Q: The target is the DUF952 domain-containing protein from Lacihabitans soyangensis: MISLQMQWWLTTINSKMLYHVVKETHWNTFKKSNLYFSETFDTENFIHLSEASQIKGVLKRYYKNQNNLLILCIEKEKLTSDLIYEKATNNDYFPHLYGGLNINAISKIIKGTYLELIDIEL

The starting nanobody, numbered sequentially, is: QVQLVESGGGLVQPGRSLRLSCAASGYISDIDWMAWYRQAPGKQRELVASIINDVLTNYADSVKGRFTISRDNGKNTVYLQMNSLKPEDTAVYYCNVDGRPYWGQGTQVTVSS

Backbone model:
Amino acid sequence: MISLQMQWWLTTINSKMLYHVVKETHWNTFKKSNLYFSETFDTENFIHLSEASQIKGVLKRYYKNQNNLLILCIEKEKLTSDLIYEKATNNDYFPHLYGGLNINAISKIIKGTYLELIDIEL
Amino acid sequence: QVQLVESGGGLVQPGRSLRLSCAASGYISDIDWMAWYRQAPGKQRELVASIINDVLTNYADSVKGRFTISRDNGKNTVYLQMNSLKPEDTAVYYCNVDGRPYWGQGTQVTVSS
Repeated sequence: MISLQMQWWLTTINSKMLYHVVKETHWNTFKKSNLYFSETFDTENFIHLSEASQIKGVLKRYYKNQNNLLILCIEKEKLTSDLIYEKATNNDYFPHLYGGLNINAISKIIKGTYLELIDIEL
Repeated sequence: QVQLVESGGGLVQPGRSLRLSCAASGYISDIDWMAWYRQAPGKQRELVASIINDVLTNYADSVKGRFTISRDNGKNTVYLQMNSLKPEDTAVYYCNVDGRPYWGQGTQVTVSS
């Protein structure tokens, strides 16, 4: 049986994708930009990213019953800003991006409502 | 309900070109991301090319320099120009818009030596 620490390490090392939930109205302000900044970047100095397993929790905590949501699917290896995993709620480590998200790291955009996205397989 | 109709496939010799089209209907919001996937027999569906808005394109390594994705803003239509086709490009090609779980029947591309 693989230990929980080894299981976390294998998942983190082998994951090629990170994710970011954003409202369409905020995303639209960056359609012509090379860099994306989250709504909270000015106060926190980083962008909250998520592993696939963390997206459901993010949607439930911050986006419940909202329409016109996007999930940005991000290739981790293409990120140009510093990516740091930091402990947050409930002993989970979340990837924080300290700088802008270079838009050429985004490989896919999934659009939907909370109800359409809450059980999405990533 | 969104409907996607792929067209433009066929049987061609290696080194030839094809242009695929995909028309999206029933879709009422602006499209942010459009893509082409392909699925060869016995393999999983794989991303071939994608475009964010009309500008930022991405390509699988196996098709870079040979394939070009584009879209027609007036017609919710995405295209795939496929040049220098190889037998390895043989597959059913599917489009997708905004990552939604809607798929058409696809269009068959067969490259035969």

A: Every structure and binding effect here is predicted from computer models, not measured.

Q: Evaluate the nanobody mutation Trp33Tyr: better, worse or equivalent binder?

A: Equivalent, as predicted, so the starting design remains the template. In CDR1, Trp33 lies against target Ser107, Lys108 and Ile109 and hydrogen-bonds to the Ser107 backbone. Tyrosine loses Ser107 but keeps the other two, suggesting that aromatic packing matters more than that bond.

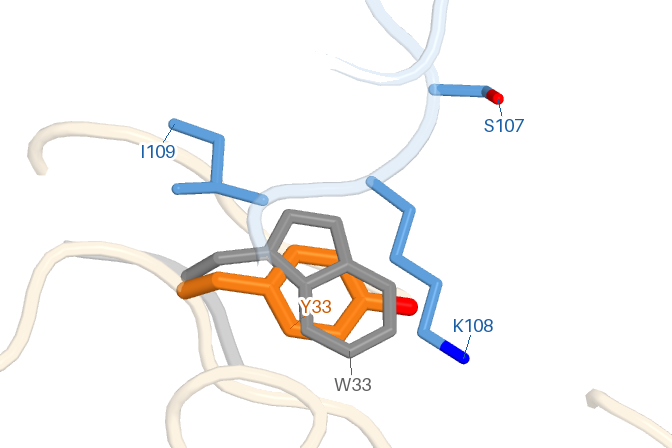
Trp33Tyr beside target Ser107, Lys108 and Ile109, with the old side chain gray, the new one orange and target residues blue. These views use one predicted model apiece and draw its polar contacts as dashes; the description keeps to bonds found in a majority of the models.

Q: Is the Asp98Arg variant a stronger binder than the template?

A: No, it is predicted to be far weaker. Asp98, in CDR3, pairs backbones with target Lys111 and forms a salt bridge to it. Arginine yields no reliable pose, plausibly because it sets positive charge against that lysine.

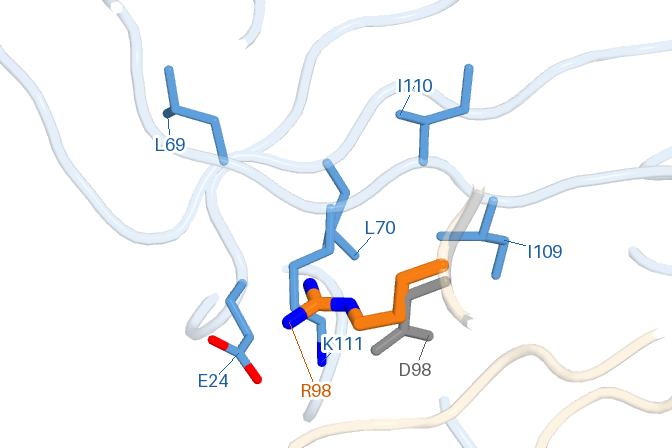
Asp98Arg overlaid on the template's pose, near target Ile109, Ile110 and Lys111.

Q: Does Ser50Lys outperform the template?

A: No, predicted binding falls far short. Ser50, in CDR2, only grazes target Ser107. The variant has no dependable pose, perhaps because a long, charged side chain cannot fit there.

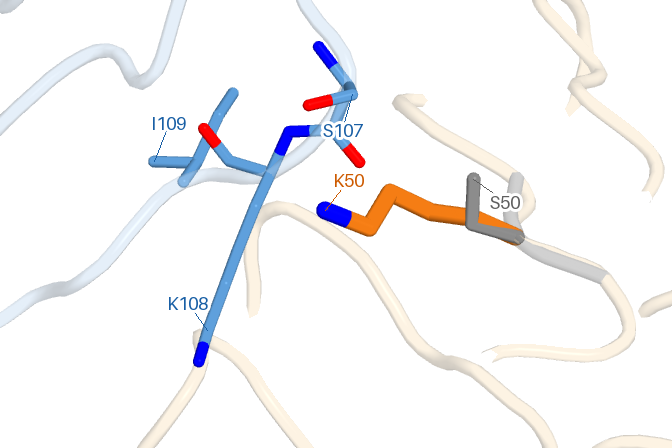
Ser50Lys overlaid on the template's pose, near target Ser107, Lys108 and Ile109.

Q: Tell me what Asp30His with Gly99Glu does to affinity.

A: The pair sharply lowers predicted affinity. In the template, Asp30 in CDR1 makes a backbone hydrogen bond to target Lys111, and Gly99 in CDR3 pairs backbones with target Ile109. No convincing complex emerges, and neither mutation can be singled out.

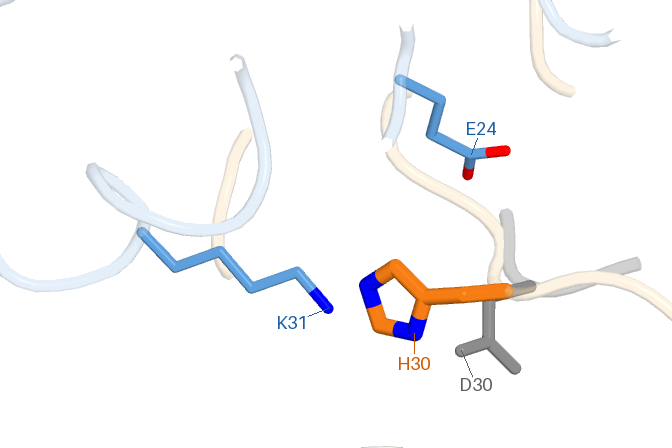
Asp30His near target Glu24 and Lys31.

Q: Would Ser29Asp with Asp98Gly be a setback?

A: Yes, modelled binding worsens greatly. Ser29 in CDR1 just brushes target Lys111; aspartate forms a salt bridge there but sits near the like-charged target Glu24. Gly98 keeps only its backbone bond. Binder Asp32 also loses its bridge to Lys111, and Gly99 its bond to target Ile109. The new bridge, and added packing of binder Arg100 on target Glu116, apparently cannot compensate.

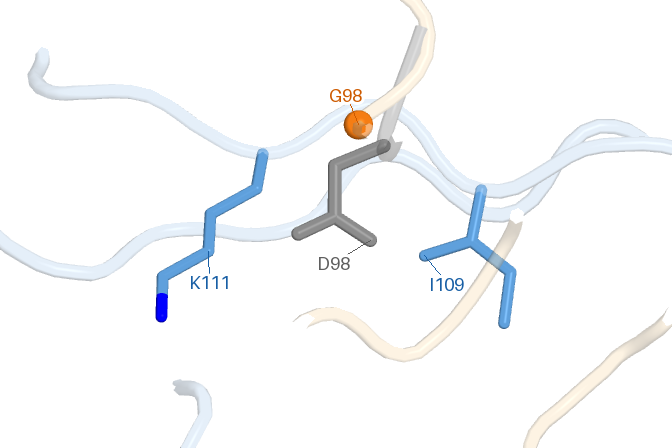
Asp98Gly beside target Ile109 and Lys111.

Q: Is Asn58Leu with Asp98Gly tighter or looser than the template?

A: Much looser, by prediction, with no trustworthy pose. Asn58, in CDR2, only skims target Glu75, Lys78 and Ser107. Removing the Asp98 side chain from target Lys111 is the likelier cause, though this step doesn't isolate it.

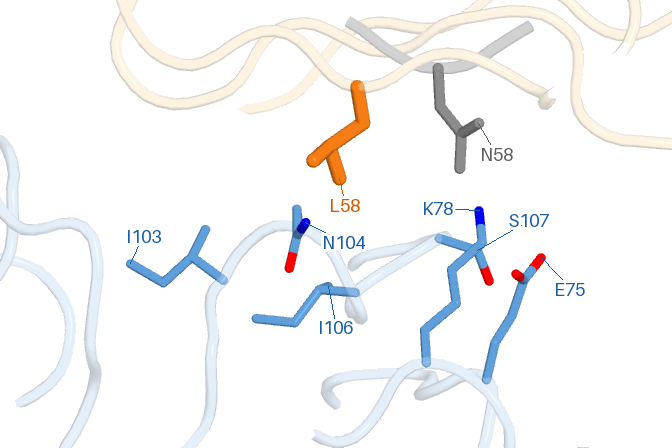
Asn58Leu near target Glu75, Lys78 and Ser107.

Q: How would you evaluate Gly99Asn?

A: As a far worse binder in the model. Asparagine hydrogen-bonds to the backbone of target Ile109 and touches Ile110, but glycine's backbone-to-backbone bond is gone. Close pairing with this target strand may leave no room for a side chain.

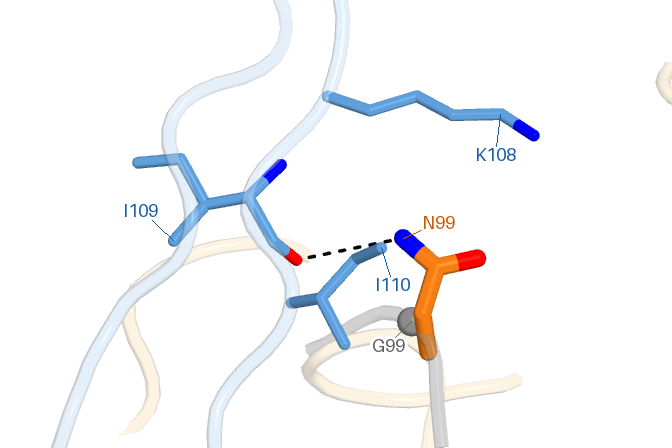
Gly99Asn beside target Lys108, Ile109 and Ile110.

Q: Is Trp33Asp stronger than the template?

A: No, far weaker in the prediction. Aspartate bonds to the backbone of target Ile109 but gives up all the ring's packing. Binder Ile52 picks up target Ser107, while Gly99 loses its backbone bond. Since tyrosine is tolerated, position 33 seems to need a broad aromatic face.

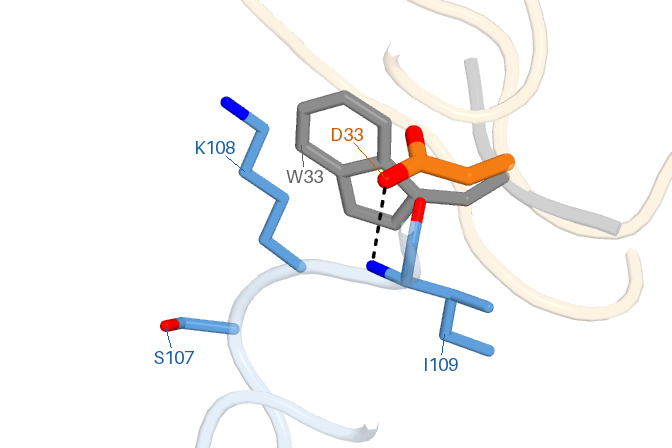
Trp33Asp beside target Ser107, Lys108 and Ile109.

Q: Does Tyr27Arg outperform the template?

A: No, they are predicted to perform alike. Tyr27 in CDR1 hardly reaches target Lys111, and arginine makes no lasting contact, so the position looks peripheral. Binder Asp32 and Arg100 gain packing on target Leu70 and Glu116, respectively, without evident benefit.

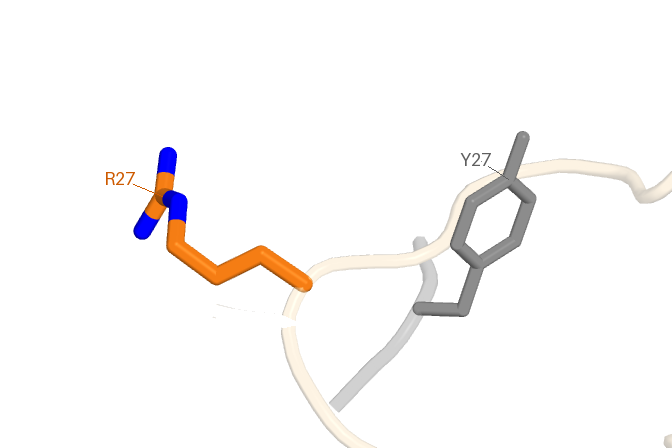
Tyr27Arg with the old binder overlaid on the new pose, and no target residue close enough to draw.

Q: What does Ser50Gly with Gly99Ala do to affinity?

A: It lowers predicted affinity steeply, leaving no reliable pose. Ser50 has little contact to lose, whereas even a methyl group at 99 might disturb the pairing with target Ile109. That fits the asparagine result, but either mutation could be responsible.

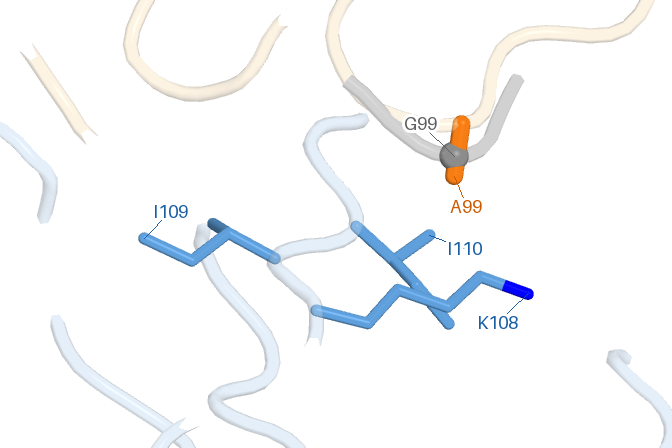
Gly99Ala beside target Lys108, Ile109 and Ile110.

Q: Would Arg100Asp be a move backward?

A: Yes, predicted binding is much worse. Arg100, in CDR3, forms a salt bridge with target Glu116 and hydrogen-bonds to the backbone of target Lys111. The variant finds no settled pose, probably because aspartate is too short and would repel the glutamate.

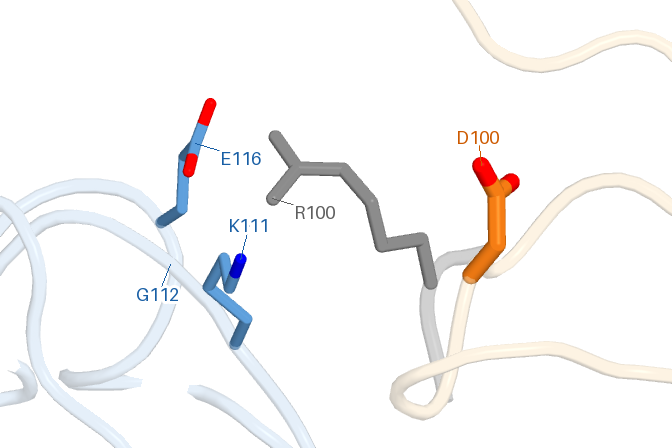
Arg100Asp near target Lys111, Gly112 and Glu116.

Q: Is Leu56Asp tighter or looser?

A: Tighter, by prediction, and it becomes the template. Both residues at this CDR2 position rest against target Ile103, and binder Ile52 now reaches Ile103 too. A smaller, polar residue may let the loop settle closer, though no new salt bridge appears.

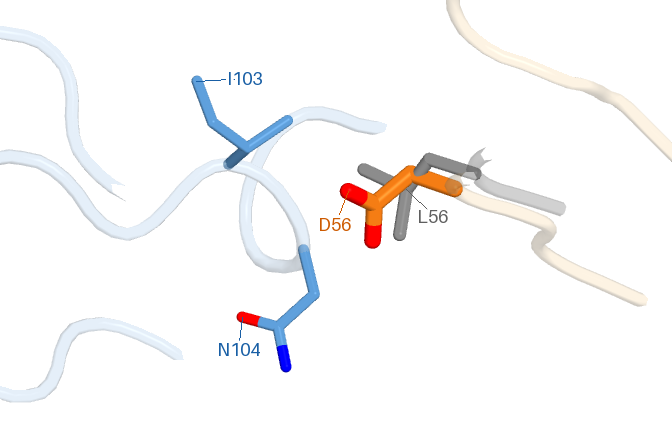
Leu56Asp beside target Ile103 and Asn104.

Q: Evaluate Trp33Phe with Asp98Glu.

A: A far worse binder, as modelled, without a credible pose. Both mutations are conservative, but phenylalanine cannot hydrogen-bond to target Ser107, and glutamate extends the acid facing target Lys111 by one carbon. Tyrosine's tolerance at 33 casts suspicion on Glu98, without settling the matter.

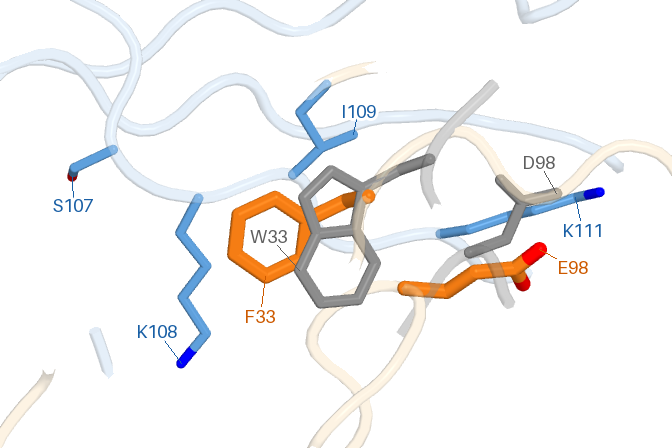
Trp33Phe and Asp98Glu near target Ser107, Lys108, Ile109 and Lys111.

Q: Is Asp98Gln a stronger binder?

A: No, it is predicted to be much weaker, and its placement is uncertain. Glutamine is longer and neutral, so it cannot reproduce the salt bridge to target Lys111. Even without a charge reversal, replacing this aspartate appears costly.

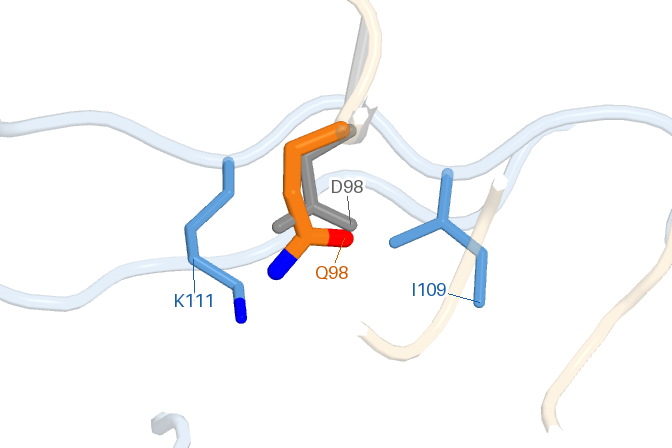
Asp98Gln overlaid on the template's pose, beside target Ile109 and Lys111.

Q: Does Ile31Glu with Asp56Ile outperform the template?

A: No, it underperforms badly in the model, with no dependable pose. Ile31 in CDR1 scarcely meets target Lys111, so it may instead support its own loop. Isoleucine at 56 returns a hydrophobic group to target Ile103. The contacts don't show which mutation does the damage.

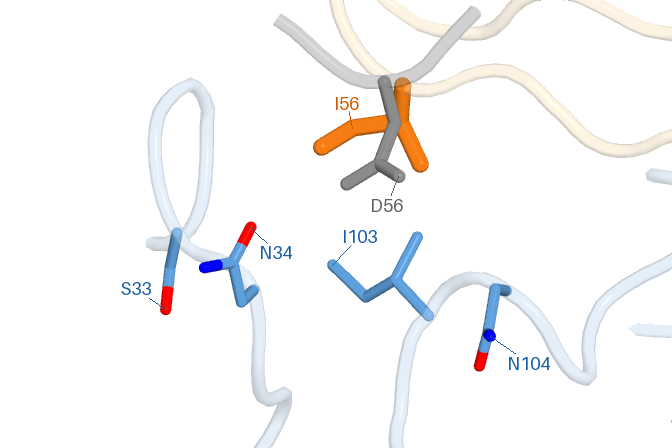
Asp56Ile near target Ser33, Asn34, Ile103 and Asn104.

Q: Tell me what Asp98Ser does to affinity.

A: It greatly lowers predicted affinity, and no clear pose remains. Serine is small and polar but offers target Lys111 no charge. Taken together, the variants suggest that position 98 needs both aspartate's charge and its length.

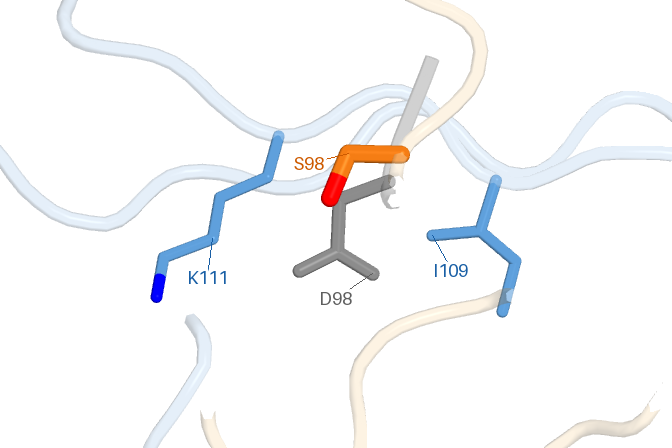
Asp98Ser beside target Ile109 and Lys111.

Q: Would Asp30Ser be a setback?

A: No, predicted binding stands still, and the template keeps Asp30. Serine loses a salt bridge that the aspartate makes with target Lys31 in this template, but retains the backbone bond to target Lys111. That bridge seems dispensable.

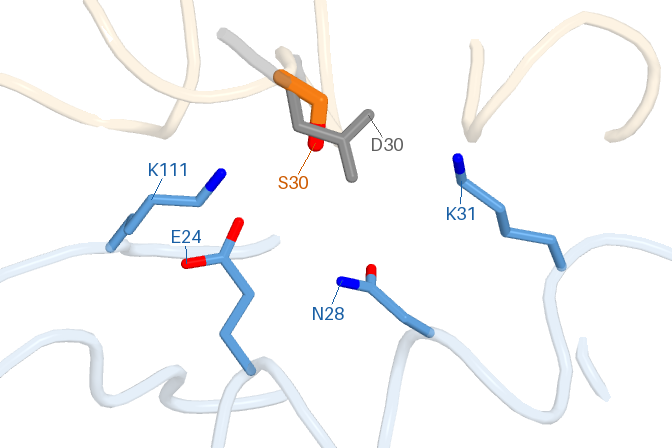
Asp30Ser near target Glu24, Asn28, Lys31 and Lys111.

Q: Is Asp32Val tighter or looser than the template?

A: Tighter in the prediction, so it is carried forward. Asp32, in CDR1, bridges to target Lys31 and Lys111, hydrogen-bonds to Trp27 and touches Ile109, but lies near the negative Glu24. Valine instead nestles against target Trp27, Leu70 and Ile109. Binder Ile52 shifts from target Ile103 to Trp27, while binder Asp30 and Asn53 lose their bonds to target Lys31. Filling a hydrophobic patch and relieving repulsion apparently outweigh the lost polar contacts.

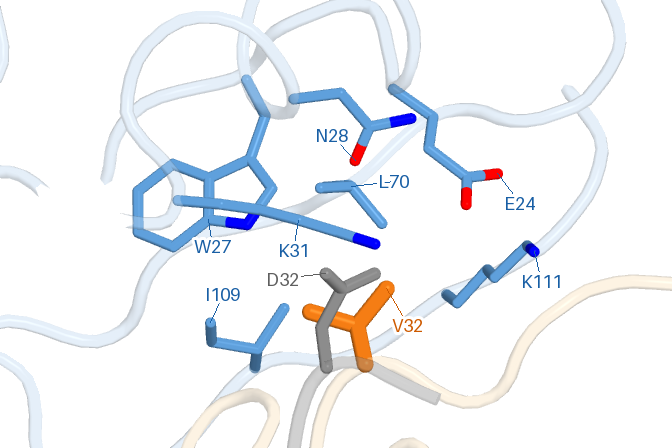
Asp32Val among target Glu24, Trp27, Lys31, Leu70, Ile109 and Lys111.

Q: Evaluate Asp56Asn with Asn58Ser.

A: A better binder, as predicted, and both mutations join the template. Asn56 still rests on target Ile103. Asn58 only brushes target Lys78, Asn104 and Ile106, and serine makes no steady contact. These contacts neither explain the gain nor assign it to one mutation.

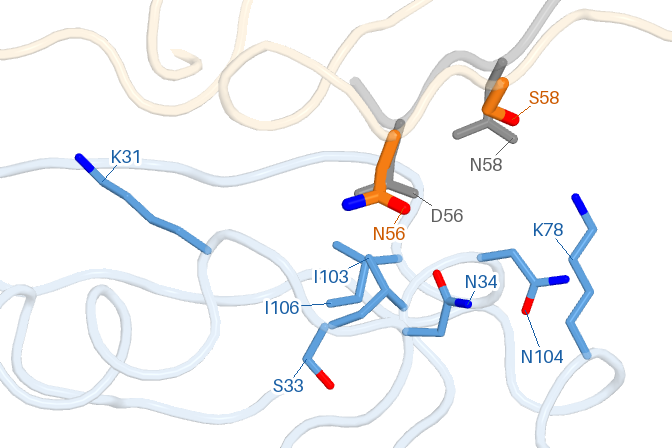
Asp56Asn and Asn58Ser near target Lys78, Ile103, Asn104 and Ile106.

Q: Which design is best overall?

A: This last one, carrying Asp32Val, Leu56Asn and Asn58Ser. It has a confidently modelled interface and is predicted to bind far better than the start.

Its sequence is: QVQLVESGGGLVQPGRSLRLSCAASGYISDIVWMAWYRQAPGKQRELVASIINDVNTSYADSVKGRFTISRDNGKNTVYLQMNSLKPEDTAVYYCNVDGRPYWGQGTQVTVSS

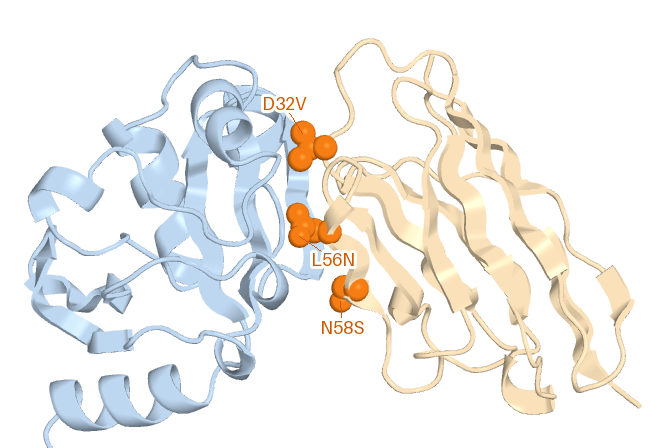
The final complex, with the target pale blue, the binder pale orange and side chains that differ from the start as orange spheres.

Q: What does this target want from a binder?

A: The predictions favor backbone pairing with target Ile109 and Lys111, supplied by binder Gly99 and Asp98, with Arg100 beside target Glu116. All three seem worth keeping, although the final model shows packing rather than salt bridges for the two charged side chains.

They also favor hydrophobic cover for the neighboring surface: valine at binder position 32 against target Trp27, Leu70 and Ile109, Ile52 alongside, and tryptophan or tyrosine at 33 over target Lys108 and Ile109. A small polar residue suits position 56 beside target Ile103, while 27 and 30 each tolerate a change.

They argue against replacing Asp98, adding a side chain at 99, placing an acid at 33 or 100, or putting lysine at 50.